Mutating an antibody Fv against an Enterococcus faecalis DUF5776 protein

The surface covered by this antibody was a patch of strands and loops on a DUF5776 domain-containing protein from Enterococcus faecalis. It was rich in lysine and arginine, with tyrosines, aliphatic side chains and a few acids among them.

The target sequence: MQGIEYSSNGYPRLVTPQGYLTARKDIVLAAISNIDKYYTANPGRVVVMKDETFYNNADFTSKGAAVKKNTLVEVQGIEYSSNGYPRLVTRKGYLTARKDIVSAAISNIDNYYTENPVKIVMLVNDRYYTDLEFKTPGSPVKKGTTIRVQGIEYSKNGYPRLKTSQGYITSNKRYVQKVN

The starting Fv: VH: EVKLHQSGAELVNPGASVKISCKAPGYSDTVEPYEWVKQRPGHGLEWIGEIRPSTGKTNYNEKFKDKATFTADTSSNTAYMQLSSLTSDDSAVYYCAKFVDFYWGQGTTVTVSS VL: DIELTQSPSSMYASLGERVTITCKASQDIENRLNWFQQKPGKSPKTLIYHFDFLNDGVPSRFSGSGSGQDYSLIISSLEFEDMGIYYCLQLFELPYTFGGGTKLELK

Modelled complex:
């Protein structure tokens, strides 16, 4: 009596004496027309680009802990909500997979400071920038200059930047070194 | 005024190895890496890799990781590059450099006989 | 690997002429671009670093400009000693890569 049948678009359904059941929640997800705006493969780590909430479930009906903008989060995998939205699975719960809300971290992010080093020394002659994208050059800074760091903010493409009183500077450990 | 002094020209047989030295005179900055660069006519310039003398940490261009081996001796301010299993494609001028201080060696010509 | 495309590969120019040499990167390199000159049989000499910083001892007729993927070396008034081959070099990500070079000759 029971078995598996396929819908006209290829989704499996469980056949029961009472009718059809969805075989798996994640199979319904192939119908979502805006899936391109979401991560559907595990990005590894993401930066939260807007203040957000972890959720206790994939359907986002039970709120968990808050997560602030500029937080780096490790992603364990992807699961789908009952209505077909991909969700990032994390140690702290479920997080949105929307690419305008989270951004995949750069593949070489371990070459960068991602926690505020508080104070750094310049290893090269370099410069400040007024923006996170490093499009607008600011004042130069000499090798050997010690700089207080106020925090870390991320560019659109997931590059960490050191925020200082004079602007943004590279977080790359080839060019700056934590001191003290 | 050459700031990095390299060992002299080498004429070698195919399959042999050579070791090129690069000495920083009168100054030691063990934090800045030594960079190694290959130059051939018609093939431009290629970065081979680097060694940070303070830690011994190396980074190799994947193209050269089975060709080149870097070492450094901080007590003598000297870096070394060994090239192994030489072929005619390895005939080139090889430079050492420091890209932060803008030092370049004079180059070492390696000629692999045919 | 980040590819740097220099243009032109060679050129002739007259004394006093403004010369522009370009370097295009295959991705944004965050201004981590150096320019250097090499004369025949000589070691390279760094002219410009971090896209527009003039290296000590380099004449003020040399300048750099650009951002993102597109960079230029400018010689405001060409002099006889400026003959040679000019290269760009990116220092943004390993492996470091060079442009193909621009040979500059006087007419």
């Amino acid at each position: 009596m029971q078995g598996i049948e396929y819908s006209s678009n290829g989704y499996p359904r469980l056949v029961t004496p009472q009718g059809y059941l969805t075989a798996r929640k994640d199979i319904v997800l192939a119908a979502i027309s805006n899936i391109d705006k979401y991560y559907t493969a595990n990005p590894g780590r993401v930066v939260v680009m807007k203040d957000e909430t972890f959720y206790n479930n994939a359907d986002f009906t039970s709120k968990g802990a808050a997560v602030k903008k500029n937080t780096l989060v490790e992603v364990q995998g992807i699961e789908y909500s009952s209505n077909g939205y991909p969700r990032l699975v994390t140690r702290k719960g479920y997080l949105t997979a929307r690419k305008d809300i989270v951004s995949a971290a750069i593949s070489n992010i371990d070459n960068y400071y991602t926690e505020n080093p508080v104070k750094i020394v310049m290893l090269v002659n370099d410069r400040y920038y007024t923006d996170l994208e490093f499009k607008t050059p600011g004042s130069p800074v000499k090798k050997g200059t010690t700089i207080r760091v106020q925090g870390i903010e991320y560019s659109k493409n997931g590059y960490p930047r050191l925020k200082t009183s004079q602007g943004y500077i590279t977080s790359n450990k080839r060019y700056v070194q934590k001191v003290n | 005024e050459v700031k990095l002094h390299q060992s002299g020209a080498e004429l070698v047989n195919p399959g042999a190895s050579v070791k090129i030295s690069c000495k920083a005179p009168g100054y030691s900055d063990t934090v800045e890496p030594y960079e190694w660069v290959k130059q051939r006519p018609g093939h431009g310039l290629e970065w081979i890799g680097e060694i940070r003398p303070s830690t011994g940490k190396t980074n190799y261009n994947e193209k050269f990781k089975d060709k080149a081996t870097f070492t450094a001796d901080t007590s003598s301010n000297t870096a070394y590059m060994q090239l192994s299993s030489l072929t005619s494609d390895d005939s080139a001028v090889y430079y050492c450099a420091k890209f932060v201080d803008f030092y370049w060696g004079q180059g070492t010509t390696v000629t692999v006989s045919s | 690997d980040i590819e740097l495309t220099q243009s032109p590969s060679s050129m002739y120019a007259s004394l006093g002429e403004r010369v522009t040499i370009t370097c295009k990167a295959s991705q944004d390199i965050e201004n981590r671009l150096n320019w250097f000159q090499q004369k025949p049989g000589k070691s390279p000499k760094t002219l410009i670093y971090h896209f527009d910083f003039l290296n000590d001892g380099v004449p003020s007729r040399f300048s750099g400009s650009g951002s993102g993927q597109d960079y230029s070396l400018i010689i405001s008034s060409l002099e006889f000693e400026d003959m040679g081959i000019y290269y760009c070099l990116q220092l943004f990500e390993l492996p470091y890569t060079f442009g193909g070079g621009t040979k500059l000759e006087l007419k």

All structures and binding effects here were estimated by computation and would need experiments to confirm them. Binder residues are marked heavy or light, and unmarked residues belong to the target. Numbering runs sequentially along each chain, not by an antibody scheme.

1. We began with light F51Q and light Y96E. Light F51 had only brushed R127 and P137, while light Y96, in CDR-L3, had hydrogen-bonded to R174. The pair was predicted to make the Fv bind worse, so the start remained the working design. Light E96 formed a salt bridge with R174, but light Q51 made no lasting contact, and both the light D28 bridge to K135 and the light H50 hydrogen bond to Y129 disappeared. Those losses may have outweighed the new bridge.

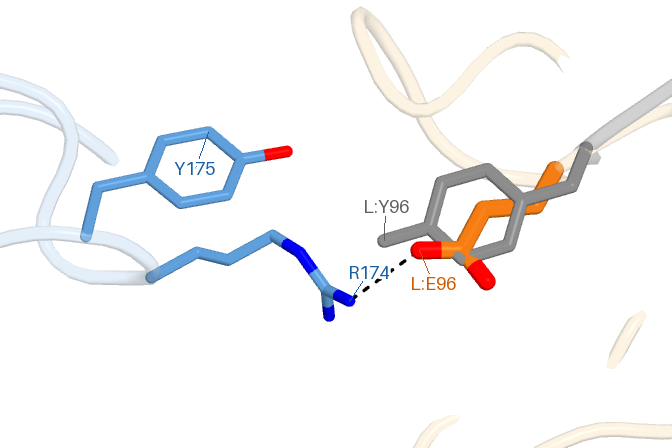
Light Y96E beside R174 and Y175, with the old side chain in gray, the new one in orange and target residues in blue. Throughout, dashed lines are the polar contacts of just the one model drawn; some don't hold up in repeat predictions, and the text doesn't count them.

2. Next came light D52Y, in CDR-L2, where the aspartate had formed a salt bridge with R127. This mutation was worth a look, because it greatly impaired predicted binding, and it was dropped. The Fv could no longer be placed reliably on the target, so there were no new contacts to read. Losing the charge opposite R127, adding a bulky ring, or both could have been responsible.

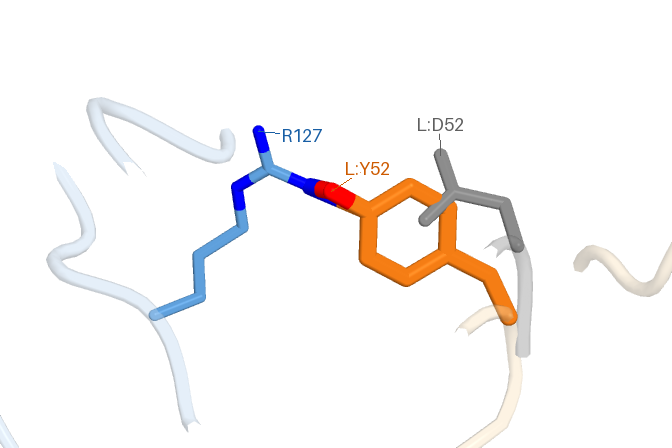
Light D52Y with the target's R127.

3. This step combined light D52Y with light F53Y. Beside the aspartate's bridge to R127, light F53 had rested against D126, R127 and P140. In modelled binding, the variant was severely impaired, and neither mutation was kept. Again no trustworthy complex emerged. Since light D52Y had been so damaging alone, we learned only that the added hydroxyl next door did not rescue it.

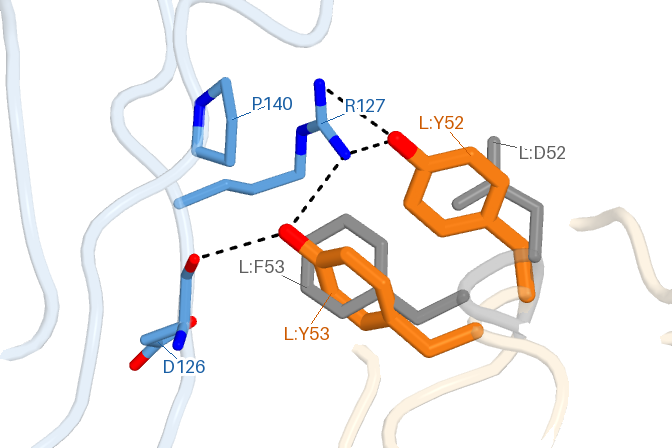
Light F53Y and light D52Y with D126, R127 and P140.

4. Heavy V100I, in CDR-H3, came with light D28Y, in CDR-L1. The valine had packed against V124, and the aspartate had paired with K135. Little effect on affinity was expected, and the working design stayed as it was. Heavy I100 still met V124, while light Y28 lay against Y159 and hydrogen-bonded to R161. Light E30 and light E93 gained hydrogen bonds to T170 and N108, respectively. The new contacts may have roughly repaid the lost bridge.

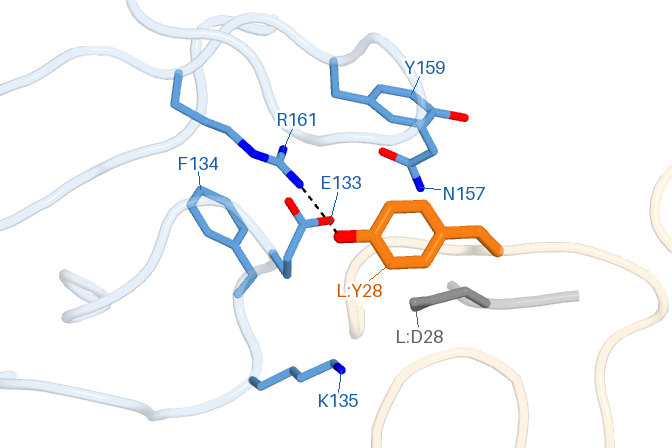
Light D28Y among target residues including K135, Y159 and R161.

5. Then came heavy P33N and light F53L. The proline, in CDR-H1, had grazed R174, and the phenylalanine had covered D126, R127 and P140. What the pair produced was weaker predicted binding, so it was set aside. Heavy N33 still only grazed R174, and light L53 scarcely reached D126 and R127. The light D28 bridge was lost, as was a close approach between heavy R52 and the equally positive R174. Losing the ring's packing was a plausible cause, though this step did not isolate it.

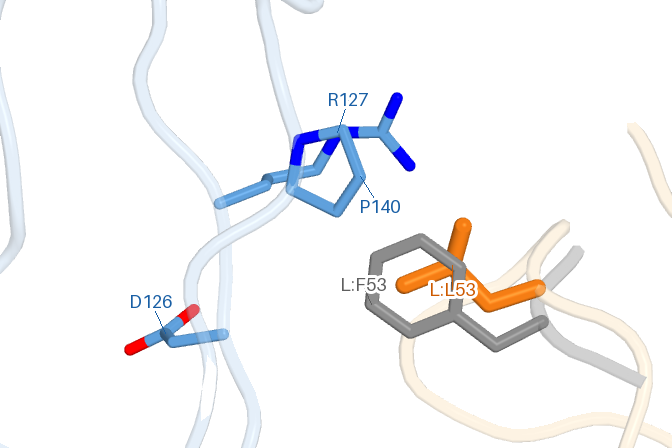
Light F53L with D126, R127 and P140.

6. Heavy Y34T changed a CDR-H1 residue that had no persistent contact with the target. The Fv was predicted to bind about as before, and the mutation was not carried forward. The threonine made no lasting contact either, which probably explained the indifference.

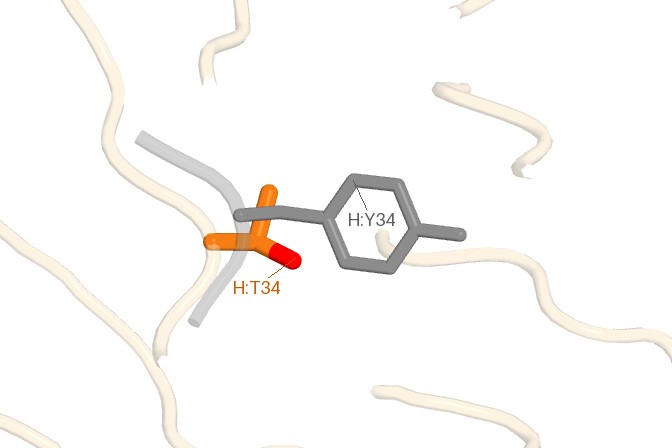
Heavy Y34T, with no target residue near enough to draw.

7. Heavy Y34T returned with light L91P, in CDR-L3, where the leucine had made a backbone hydrogen bond to Y175. The combination deserved attention because it impaired computed binding, and it was discarded. The hydrogen bond survived and heavy T34 stayed out of contact, so the contacts did not explain the result. With heavy Y34T neutral alone, suspicion fell on the proline, which may have strained the loop.

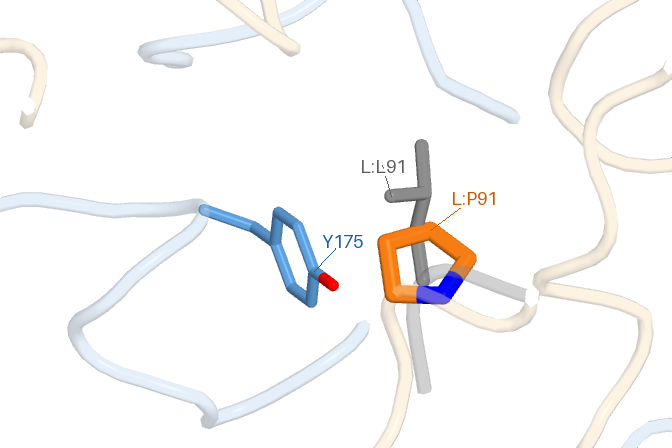
Light L91P with the target's Y175.

8. Light Y96G removed the side chain that had hydrogen-bonded to R174. As for predicted binding, the variant was essentially unchanged, and the working design stood. The glycine held no contact, the light D28 bridge went, and heavy R52 no longer crowded R174, while heavy V100 gained packing against K143. The tyrosine's hydrogen bond seemed dispensable, or at least replaceable.

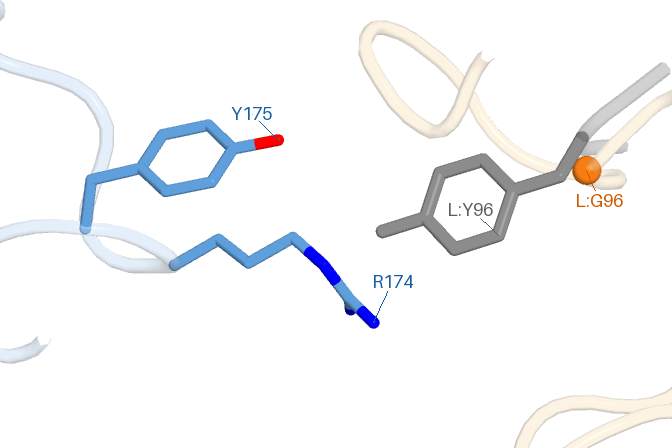
Light Y96G with R174 and Y175.

9. Light R32K was paired with light F92I. The arginine had bridged to D126 and leaned on Y175, and the phenylalanine had packed against Y159. The expected effect on affinity was detrimental, and both were left behind. Light K32 kept the arginine's contacts, but light I92 left Y159 and only skimmed N108, Y112 and N172. Light D28 traded K135 for a backbone hydrogen bond to Y159, and light E30 picked up Y112 and Y159. Lost aromatic packing may have mattered, although the lysine could not be cleared.

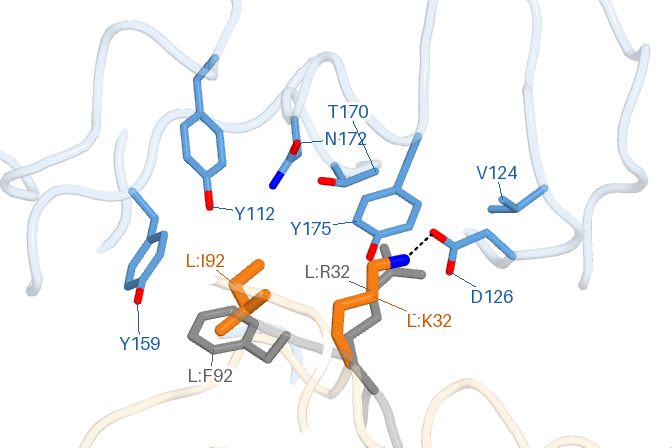
Light R32K and light F92I among target residues including D126, Y159 and Y175.

10. Heavy D29W and light Y96Q replaced residues that had, respectively, bridged to K143 and hydrogen-bonded to R174. What they produced in the prediction was much the same binding, and neither was adopted. The tryptophan found no stable partner, and the glutamine hardly reached R174. Heavy E32, however, took up a salt bridge with K143, perhaps standing in for the missing aspartate.

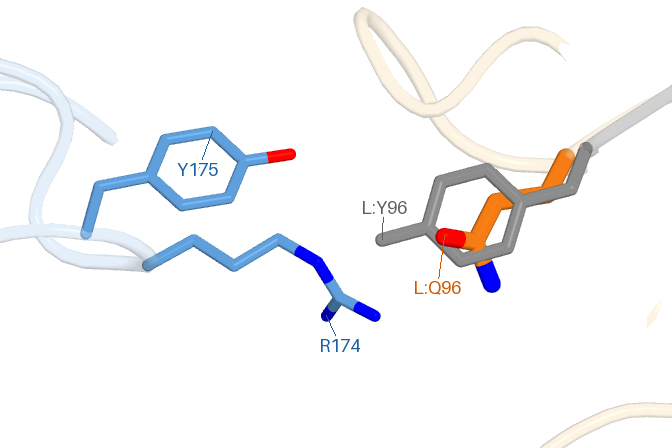
Light Y96Q with R174 and Y175.

11. Light F53P, on its own, replaced the ring lying across D126, R127 and P140. It was predicted to make the Fv bind far worse, and it was rejected. The proline made only glancing contact with R127, and although light H50 now packed against D126, the light D28 bridge was lost. As with leucine, the ring's broad contact had gone, and proline may also have distorted CDR-L2.

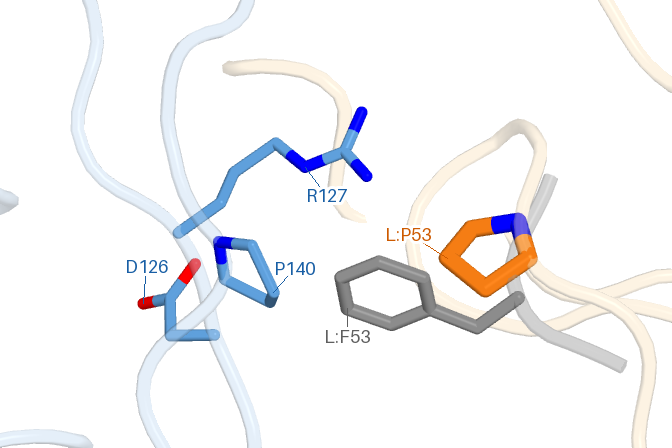
Light F53P with D126, R127 and P140.

12. Heavy P33Y revisited the proline that had just grazed R174. It merited a look because it improved predicted binding, and the variant became the working design. The tyrosine packed against R174, heavy E32 gained a bridge to K143, and heavy R52 no longer sat close to R174. An aromatic ring offers arginine a broad face to lie on, which proline and asparagine probably could not supply.

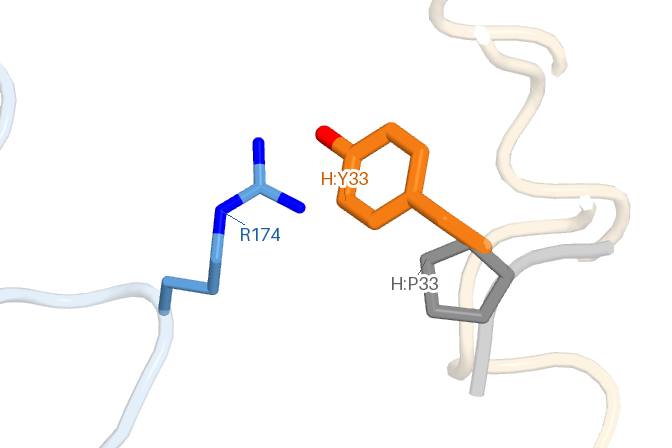
Heavy P33Y with the target's R174.

13. On that background came heavy E32L and heavy V100P. The glutamate had bridged to K143, and the valine had rested on V124. In computed binding, the variant was improved, and both mutations joined the working design. Heavy L32 lightly touched L123, V124 and R174, while heavy P100 stayed on V124. Heavy F99 now packed against R174 and Y175, and light F53 against N125, though light H50 lost its R127 packing and Y129 hydrogen bond. The loops may have settled into a closer fit, but neither mutation could be credited alone.

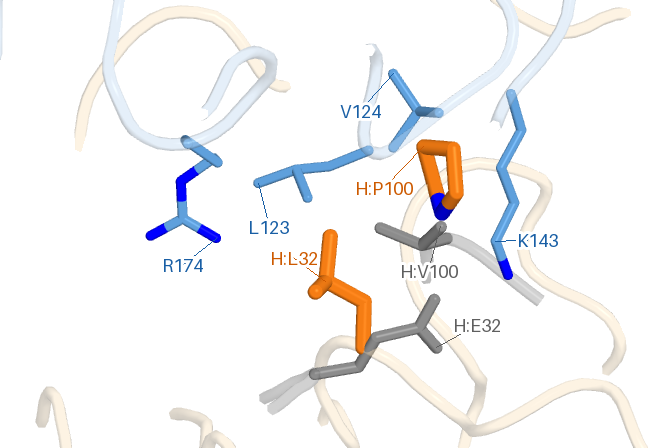
Heavy E32L and heavy V100P with L123, V124, K143 and R174.

14. Heavy V31R came with light N31H. The valine had made no sustained contact, and the asparagine had hydrogen-bonded to Y129. The predicted effect on affinity was beneficial, and both were kept. Light H31 preserved the hydrogen bond and added packing against Y129 and P137. Heavy R31 lay against L123, although near the like charge of K143. Heavy D29 bridged to K143, heavy L32 packed against L123, and heavy R52 hydrogen-bonded to the K173 backbone, while light L91 lost its bond to Y175. The added packing probably outweighed the costs, with each mutation's share unknown.

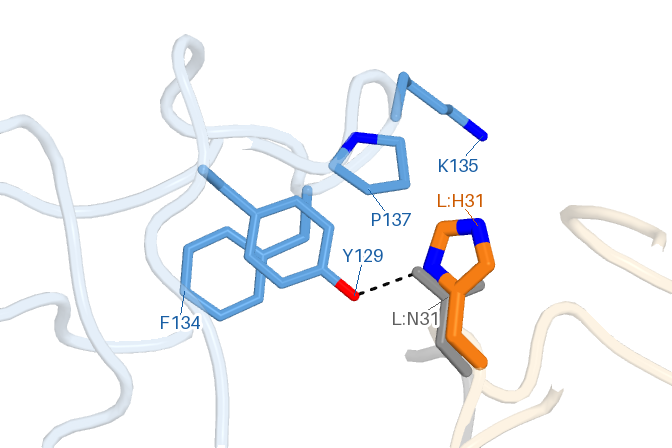
Light N31H with Y129, F134, K135 and P137.

The best design overall carried heavy V31R, heavy E32L, heavy P33Y, heavy V100P and light N31H. It was predicted to bind far better than the start, with a confidently modelled interface.

Its sequence: VH: EVKLHQSGAELVNPGASVKISCKAPGYSDTRLYYEWVKQRPGHGLEWIGEIRPSTGKTNYNEKFKDKATFTADTSSNTAYMQLSSLTSDDSAVYYCAKFPDFYWGQGTTVTVSS VL: DIELTQSPSSMYASLGERVTITCKASQDIEHRLNWFQQKPGKSPKTLIYHFDFLNDGVPSRFSGSGSGQDYSLIISSLEFEDMGIYYCLQLFELPYTFGGGTKLELK

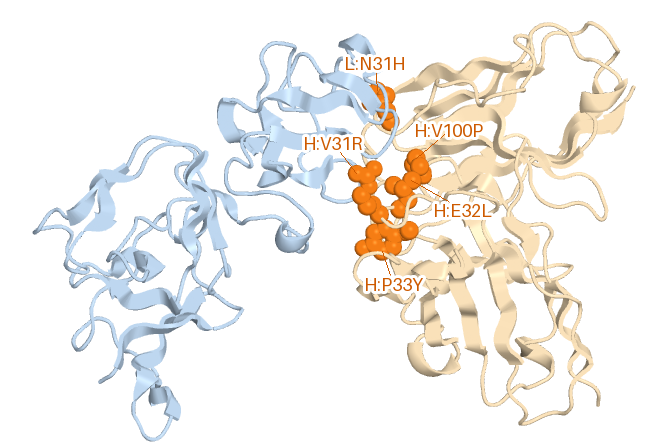
The whole final complex, with the target in pale blue, the binder in pale orange and side chains that differ from the start as orange spheres.

So what did this target want? The predictions favored an acid at light 52 facing R127, and a phenylalanine at light 53 spread over D126, R127 and P140. They favored an aromatic ring at heavy 33 against R174. As pairs, they also favored heavy L32 with heavy P100 around L123 and V124, and heavy R31 on L123 with light H31 on Y129. Light F92 on Y159 and the salt bridges from light R32 to D126, light E30 to R161 and heavy E50 to R174 remained, though none was tested alone.

Heavy 34 and light 96 appeared more forgiving, although glutamate at light 96 belonged to a losing pair. What the predictions advised against was replacing light D52 with tyrosine, giving up the ring at light 53 and, less certainly, placing proline at light 91 or removing the ring at light 92.